# Editing a minibinder against an Enterococcus acetyltransferase

The target is [ribosomal protein bS18]-alanine N-acetyltransferase from Enterococcus.

Target sequence: MIKDKNNFTTDILSEILFQIADVSYPNGSPWSKVQWETDLELPHSFYFIDEQADKVVGFLACHLVVDEIEIMQVAVHPAQQKQGIAQQLLEQLASFAREKAAASIFLEVRESNQAAKKAYQKSGFEAIGVRKKYYHAPVEDAIIMLKKVR

Starting minibinder: MNLEHKLQVLRILMRKLFLAEDEEEKQYYRDIIREYLAEVLGLSEEDIEKIEPYFNGGVPYFDNEIEDFLREKAQ

Predicted structure:
């Protein structure tokens, strides 16, 4: 079941998101628990939270600013990967983007992350640029990808 | 609106410039970006001139040097 951030208290949700991100990314959560709390409180942040059997198994965090959506984080718990959860979250985001009349969706992804790039390309994203040395530990370029929504 | 949100809006304007299909639309966004740099981010005309070459053709992103410059100069 896909829920939004208002189905949870910020204190509880920030901890859940931190824990999933921490085990899902090679270098741990990119944000501290406090940074998760700060983002959850932003009026322009939106969350798609997949809860199964009373456990959060994955999420997509984004910002809607003006008429553009930026994907901030997409994470699926390692135990639940390869079950199409990320694809379902991206489909929910696409429906949200159409409902909000967003013009486009964009994201940044590690150059080496071929699986994510392929998944985004399948969802209609195109590579439009490279941000040199954007990521750290290890240092790596980011590929900037954009999907027009109209 | 804090600095991070202001920079997020600037990045959107830069992407709109990048995606613009004709020169009239491109010039429209160049003018808006210049005004935004001056009025919202508080950059001087001298500082705006230093970074104008980086966004005249429309790039969909900041490189790290431009981001550092903006964070240093923004009021």
């Amino acid at each position: 079941m896909i829920k939004d951030k208002n189905n949870f208290t910020t204190d509880i949700l920030s901890e859940i998101l931190f824990q999933i991100a921490d085990v899902s990314y090679p270098n741990g959560s990119p944000w501290s628990k406090v940074q998760w709390e700060t983002d959850l409180e932003l009026p322009h942040s939106f969350y798609f939270i997949d809860e199964q059997a009373d456990k959060v198994v994955g999420f997509l965090a984004c910002h809607l600013v003006v008429d553009e959506i930026e994907i901030m984080q997409v994470a699926v718990h390692p135990a639940q990967q390869k079950q199409g959860i990320a694809q379902q979250l991206l489909e929910q985001l696409a429906s949200f983007a159409r409902e909000k009349a967003a013009a486009s969706i964009f994201l940044e992804v590690r150059e080496s992350n071929q699986a994510a790039k392929k998944a985004y390309q399948k969802s209609g994203f195109e590579a439009i640029g490279v941000r040199k040395k954007y990521y750290h530990a290890p240092v790596e370029d980011a590929i900037i990808m954009l999907k027009k929504v109209r | 609106m804090n600095l991070e949100h202001k920079l997020q809006v600037l990045r959107i304007l830069m992407r709109k410039l990048f995606l613009a299909e004709d020169e009239e639309e491109k010039q429209y966004y160049r003018d808006i970006i210049r005004e935004y740099l001056a009025e919202v981010l508080g950059l001087s005309e001298e500082d705006i001139e230093k970074i104008e070459p980086y966004f005249n053709g429309g790039v969909p992103y900041f490189d790290n040097e431009i981001e550092d410059f903006l964070r240093e100069k923004a009021q």

All structures and binding outcomes below come from computation, and none has been measured.

## H5E

H5E is predicted to weaken binding relative to the template, the best design so far, which here is the starting sequence. The binder's His5, in helix 1, rests against the target's His44 and Val65. The mutant cannot be placed reliably on the target, but a charged glutamate is probably a poor substitute for a ring beside valine.

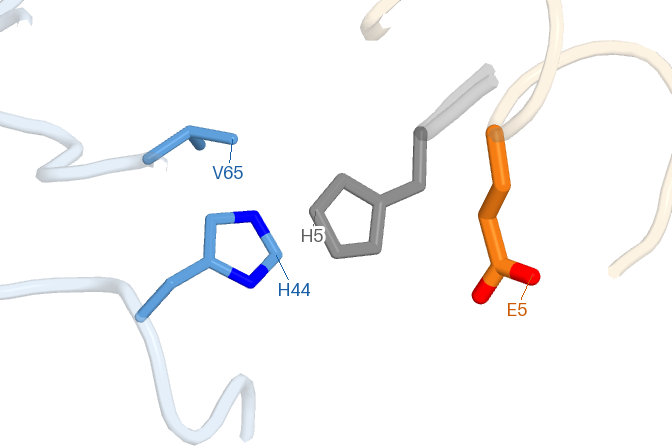
H5E near the target's His44 and Val65, with the old side chain gray, the new one orange and target residues blue. These views use one predicted model apiece and draw its polar contacts as dashes; only those that persist from model to model count as bonds in the text.

## R15K/L19Q

The helix 1 pair R15K/L19Q is expected to reduce affinity. In the template, Arg15 forms a salt bridge with the target's Glu68 and lies against its Phe106, while Leu19 touches the target's Leu146. The mutant's binding position is uncertain. Lysine lacks arginine's flat guanidinium group and glutamine brings polarity to a hydrophobic contact, so either edit could be responsible.

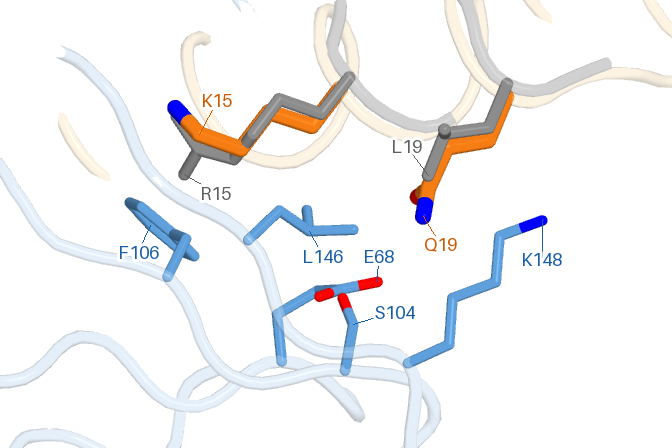
R15K/L19Q with the target's Glu68, Phe106 and Leu146.

## I12V/E67I

With I12V/E67I, predicted affinity stays about the same. The binder's Val12, in helix 1, meets the target's Val65, Val66 and Glu68 as isoleucine did. In helix 4, the binder's Glu67 only grazes the target's Arg131, and isoleucine there finds no lasting partner. A salt bridge appears between the binder's Arg11 and the target's Glu70, but the template stays as it is.

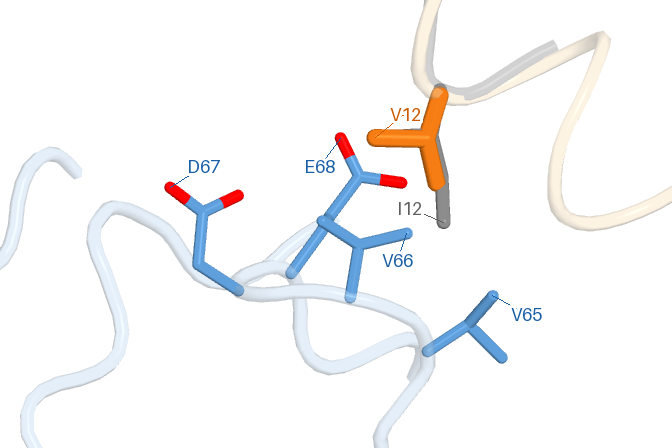
I12V beside the target's Val65, Val66, Asp67 and Glu68.

## E67K

On its own, E67K is expected to reduce affinity. Although the binder's Glu67 makes little contact with the target's Arg131, lysine reverses the charge next to that positive side chain. Repulsion is a plausible cause, though no dependable model of the complex is available to show it.

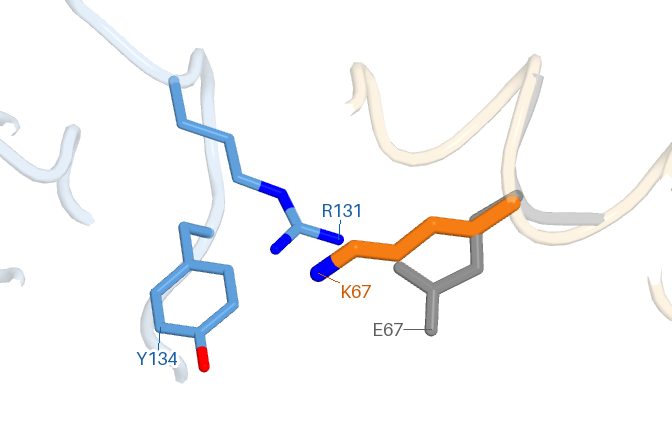
E67K near the target's Arg131 and Tyr134, with the mutant overlaid on the template's pose.

## Y61F/E67A

Y61F/E67A is predicted to weaken binding. The binder's Tyr61, in a loop, leans on the target's Ile144. Phenylalanine keeps the ring but drops the hydroxyl, while alanine at binder position 67 removes a negative charge near the target's Arg131. The mutant has no well-defined pose, and the two effects cannot be separated.

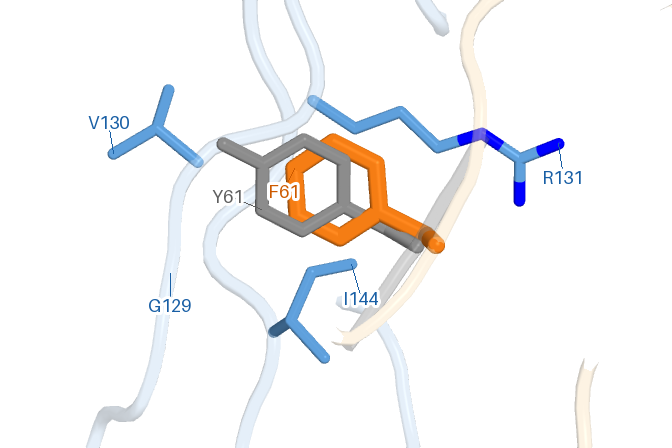
Y61F among the target's Val130, Arg131 and Ile144.

## I12R/N64F

Affinity is expected to fall with I12R/N64F. The binder's Ile12 sits against the target's Val65, Val66 and Glu68, where a long, charged arginine may fit badly. The binder's Asn64, in helix 4, brushes the target's Arg131 and Lys133, a polar setting for phenylalanine. Both explanations are tentative, since the mutant's placement is unresolved.

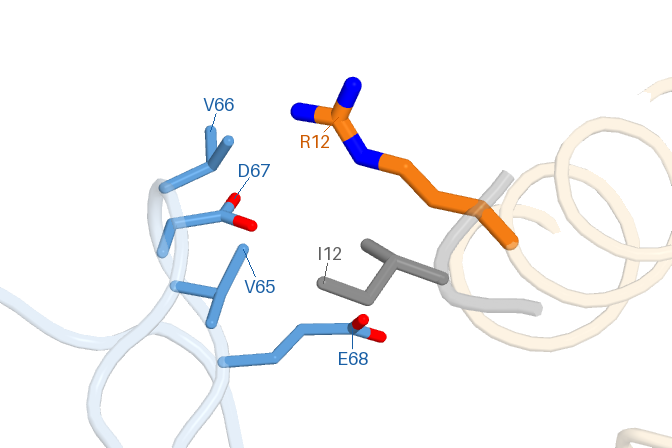
I12R beside the target's Val65, Val66, Asp67 and Glu68.

## H5Y

H5Y is predicted to strengthen binding. The binder's Tyr5 contacts the same target residues as histidine did, His44 and Val65. Its larger ring may cover them more fully, which would also fit the result with glutamate, which has no ring at all. This mutant becomes the template.

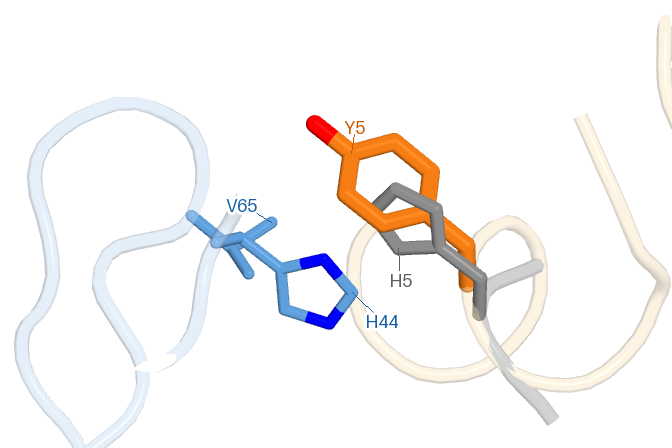
H5Y near the target's His44 and Val65.

## Q8I

Q8I is expected to reduce affinity. In the template, Gln8 of helix 1 hydrogen-bonds to the target's His63 and Glu70 and touches its Val65. Isoleucine keeps only the Val65 contact. Nearby, the binder's Ile12 replaces its Val9 against the target's Val66, and the binder's Tyr61 loses touch with the target's Val130. The missing hydrogen bonds suggest that position 8 needs a polar tip.

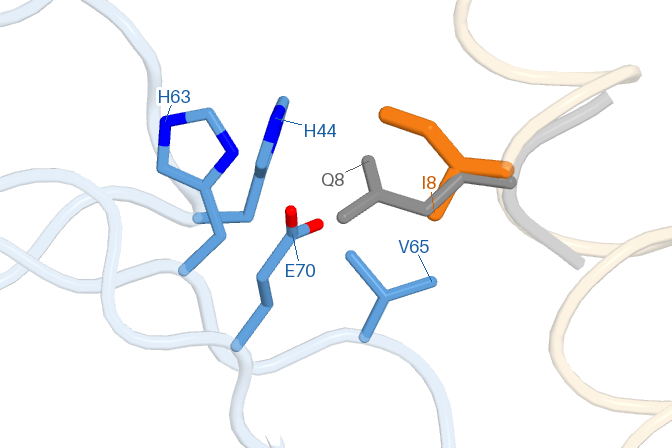
Q8I with the target's His44, His63, Val65 and Glu70.

## Y5V/Y61W

Y5V/Y61W is predicted to weaken binding greatly. Valine removes the ring that the binder's Tyr5 lays against the target's His44 and Val65. The template's Tyr61 now hydrogen-bonds to the backbone of the target's Val130 and nestles against that residue, Arg131 and Ile144, an arrangement that bulkier tryptophan may disturb. No trustworthy pose emerges, and either edit or both could account for the drop.

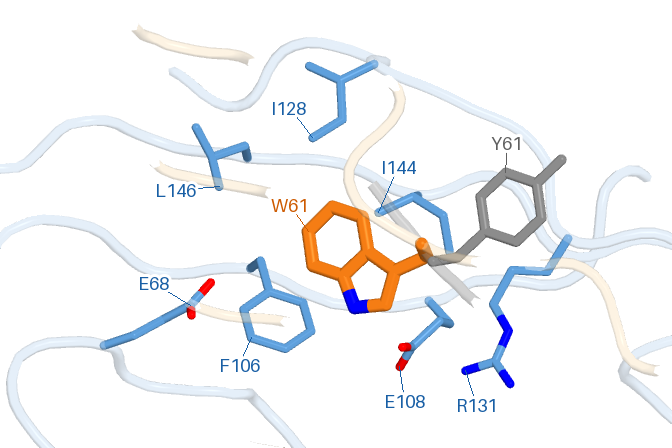
Y61W near the target's Ile128, Arg131, Ile144 and Leu146.

## I12V

Made alone, I12V is expected to enhance affinity, and it is carried forward. In this template, Ile12 touches the target's Val65 and Glu68; valine reaches the target's Val66 as well. The binder's Gln8 trades its hydrogen bond with the target's Glu70 for one with His44, while the binder's Tyr61 slips off the target's Val130.

The smaller side chain may let helix 1 settle more snugly. The earlier, neutral mutant containing I12V also carried E67I and lacked Tyr5, so either difference could have masked a benefit.

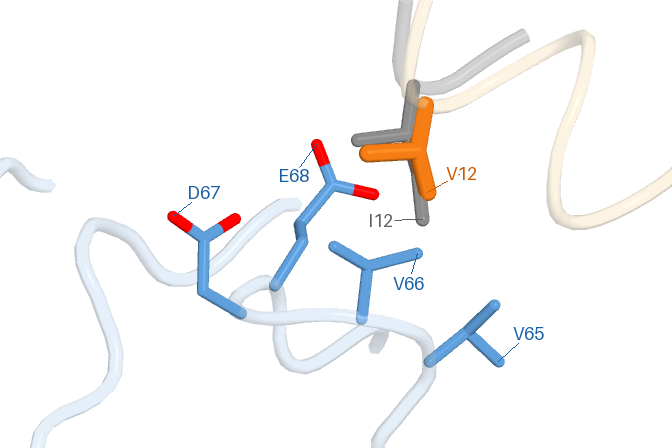
I12V with the target's Val65, Val66, Asp67 and Glu68.

## K16E/E67A

A large loss of affinity is predicted for K16E/E67A. Both edits remove a salt bridge present in the template: Lys16 in helix 1 pairs with the target's Asp67, and the binder's Glu67 now pairs with the target's Arg131. Glutamate at binder position 16 would also face a like charge. Spoiled charge pairing is the likely cause, although the mutant's pose is uncertain and neither edit is isolated.

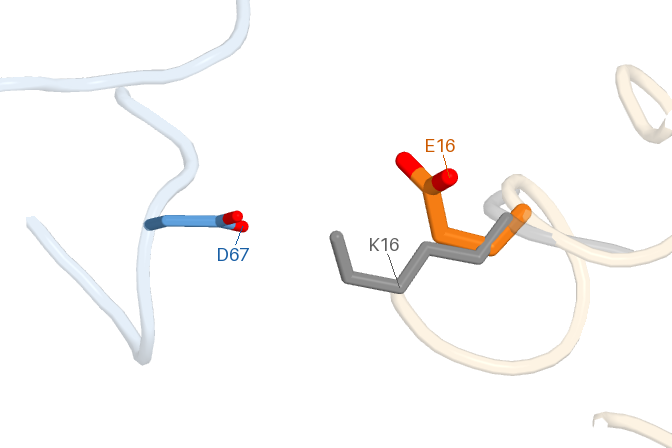
K16E near the target's Asp67, with the mutant overlaid on the template's pose.

## F18Y/F62H

F18Y/F62H is expected to reduce affinity. In helix 1, the binder's Tyr18 keeps phenylalanine's contact with the target's Ile128 and adds a hydrogen bond to its backbone. In the binder's loop, His62 touches the target's Arg131 but lacks the backbone hydrogen bond that Phe62 made to it.

The binder's Tyr61 also loses its bond to the target's Val130 backbone, while the binder's Asn64 gains one to the target's Arg131. The new hydrogen bonds apparently do not make up for the disturbed loop, though neither edit can be singled out.

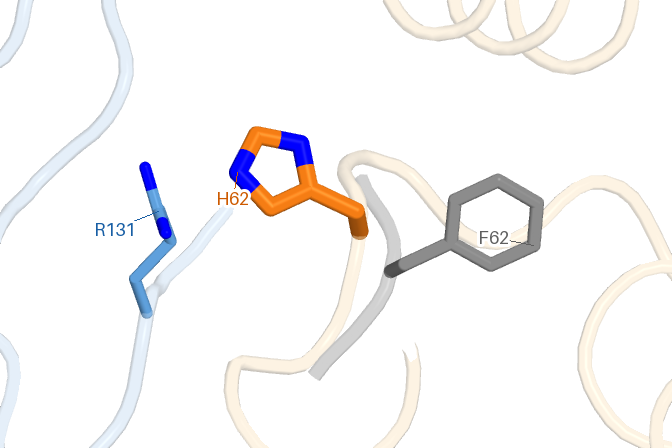
F62H beside the target's Arg131.

## Y29W/L37M

Y29W/L37M is predicted to strengthen binding, and both edits enter the template. These positions lie in the binder's helix 2, and neither has a persistent target contact before or after. The binder's Tyr61 does regain its contact with the target's Val130. Altered packing within the binder might be responsible, but the contacts do not establish why the pair helps or which edit matters.

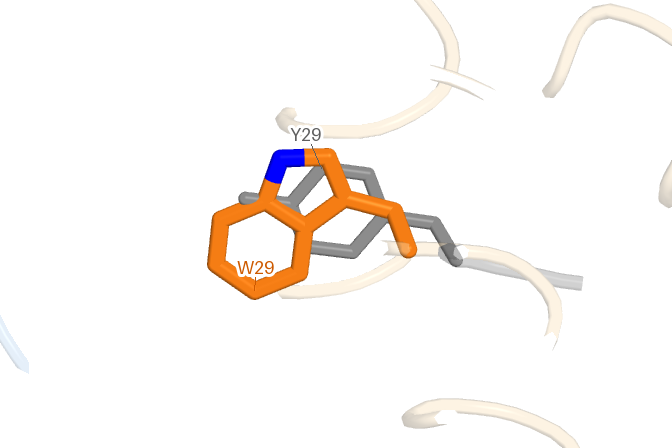
Y29W, with no target residue near enough to draw.

## Q8K

Q8K leaves predicted affinity essentially unchanged and is not adopted. Like the binder's Gln8, lysine hydrogen-bonds to the target's His63 and touches its Val65. It gives up the bond to the target's His44 but packs against His63 and forms a salt bridge with the target's Glu70. The exchange looks even, and together with Q8I it suggests that hydrogen bonding matters more here than charge.

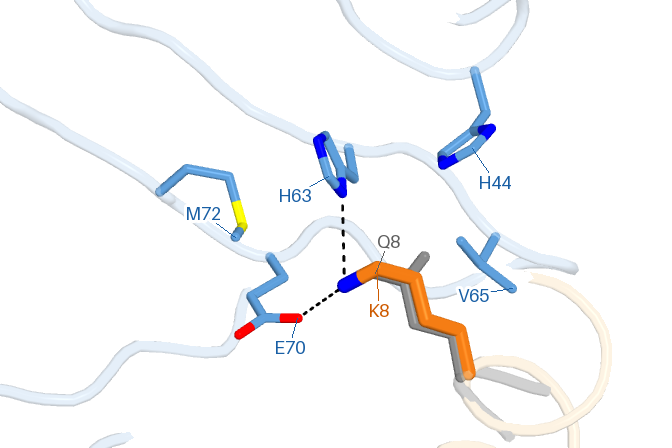
Q8K with the target's His44, His63, Val65 and Glu70.

## S44K

No real change in affinity is expected from S44K, so the template keeps serine. This binder loop position has no stable target contact with either side chain, which probably leaves the added charge with little to act on.

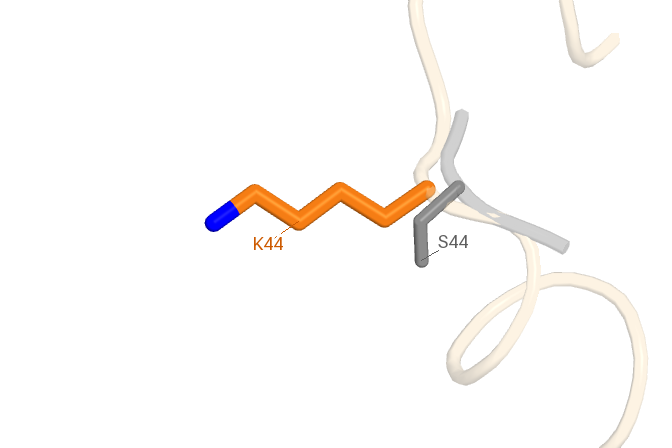
S44K, with no target residue close enough to show.

## V40D

V40D is predicted to bind about as well as the template and is not carried forward. Neither valine nor aspartate at this position in the binder's helix 2 engages the target steadily, consistent with the small effect of so different a side chain.

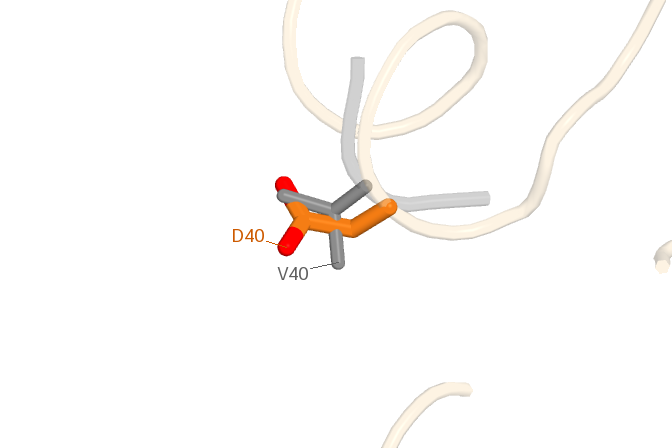
V40D, too far from the target for any of its residues to be drawn.

## The resulting design

The best design overall carries H5Y/I12V/Y29W/L37M. It is predicted to bind far more strongly than the starting minibinder, and its interface is modelled with confidence.

Final sequence: MNLEYKLQVLRVLMRKLFLAEDEEEKQYWRDIIREYMAEVLGLSEEDIEKIEPYFNGGVPYFDNEIEDFLREKAQ

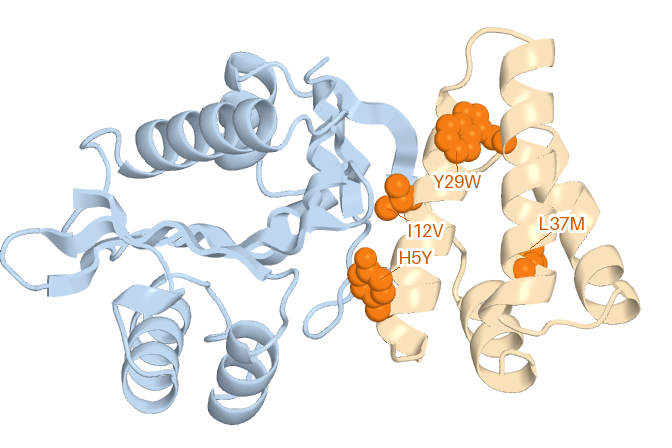
The final complex, with the target pale blue, the binder pale orange and side chains that differ from the start as orange spheres.

## What this target wants from a binder

The predictions favor a helix laid across the target's Val65 and Val66. Binder position 5 does best with tyrosine, against the target's His44 and Val65, and position 12 with compact valine, alongside Val9. Position 8 calls for a polar side chain, glutamine or lysine, that can hydrogen-bond to the target's His63.

Farther along that helix, the modelled interface pairs the binder's Arg15 and Lys16 with the target's Glu68 and Asp67. The binder's hydrophobic Phe18 and Leu19 cover the target's Ile128 and Leu146. These four positions were edited only in double mutants, so their individual importance is less certain.

The other main contact is the binder's loop. Pro60 rests on the target's Ile128, Tyr61 hydrogen-bonds to the backbone of the target's Val130, and Phe62 makes a backbone hydrogen bond to the target's Arg131, which the binder's Asn64 also engages. The predictions favor leaving this loop intact and keeping the Trp29/Met37 pair in the binder's helix 2.

The clearest things to avoid, going by the predictions, are glutamate at binder position 5, a purely hydrophobic side chain at 8, and a positive charge at 67 near the target's Arg131. An acidic residue at binder position 16 and a bulky, charged one at 12 are also suspect, while the edits tried at 40 and 44 are expected to make little difference.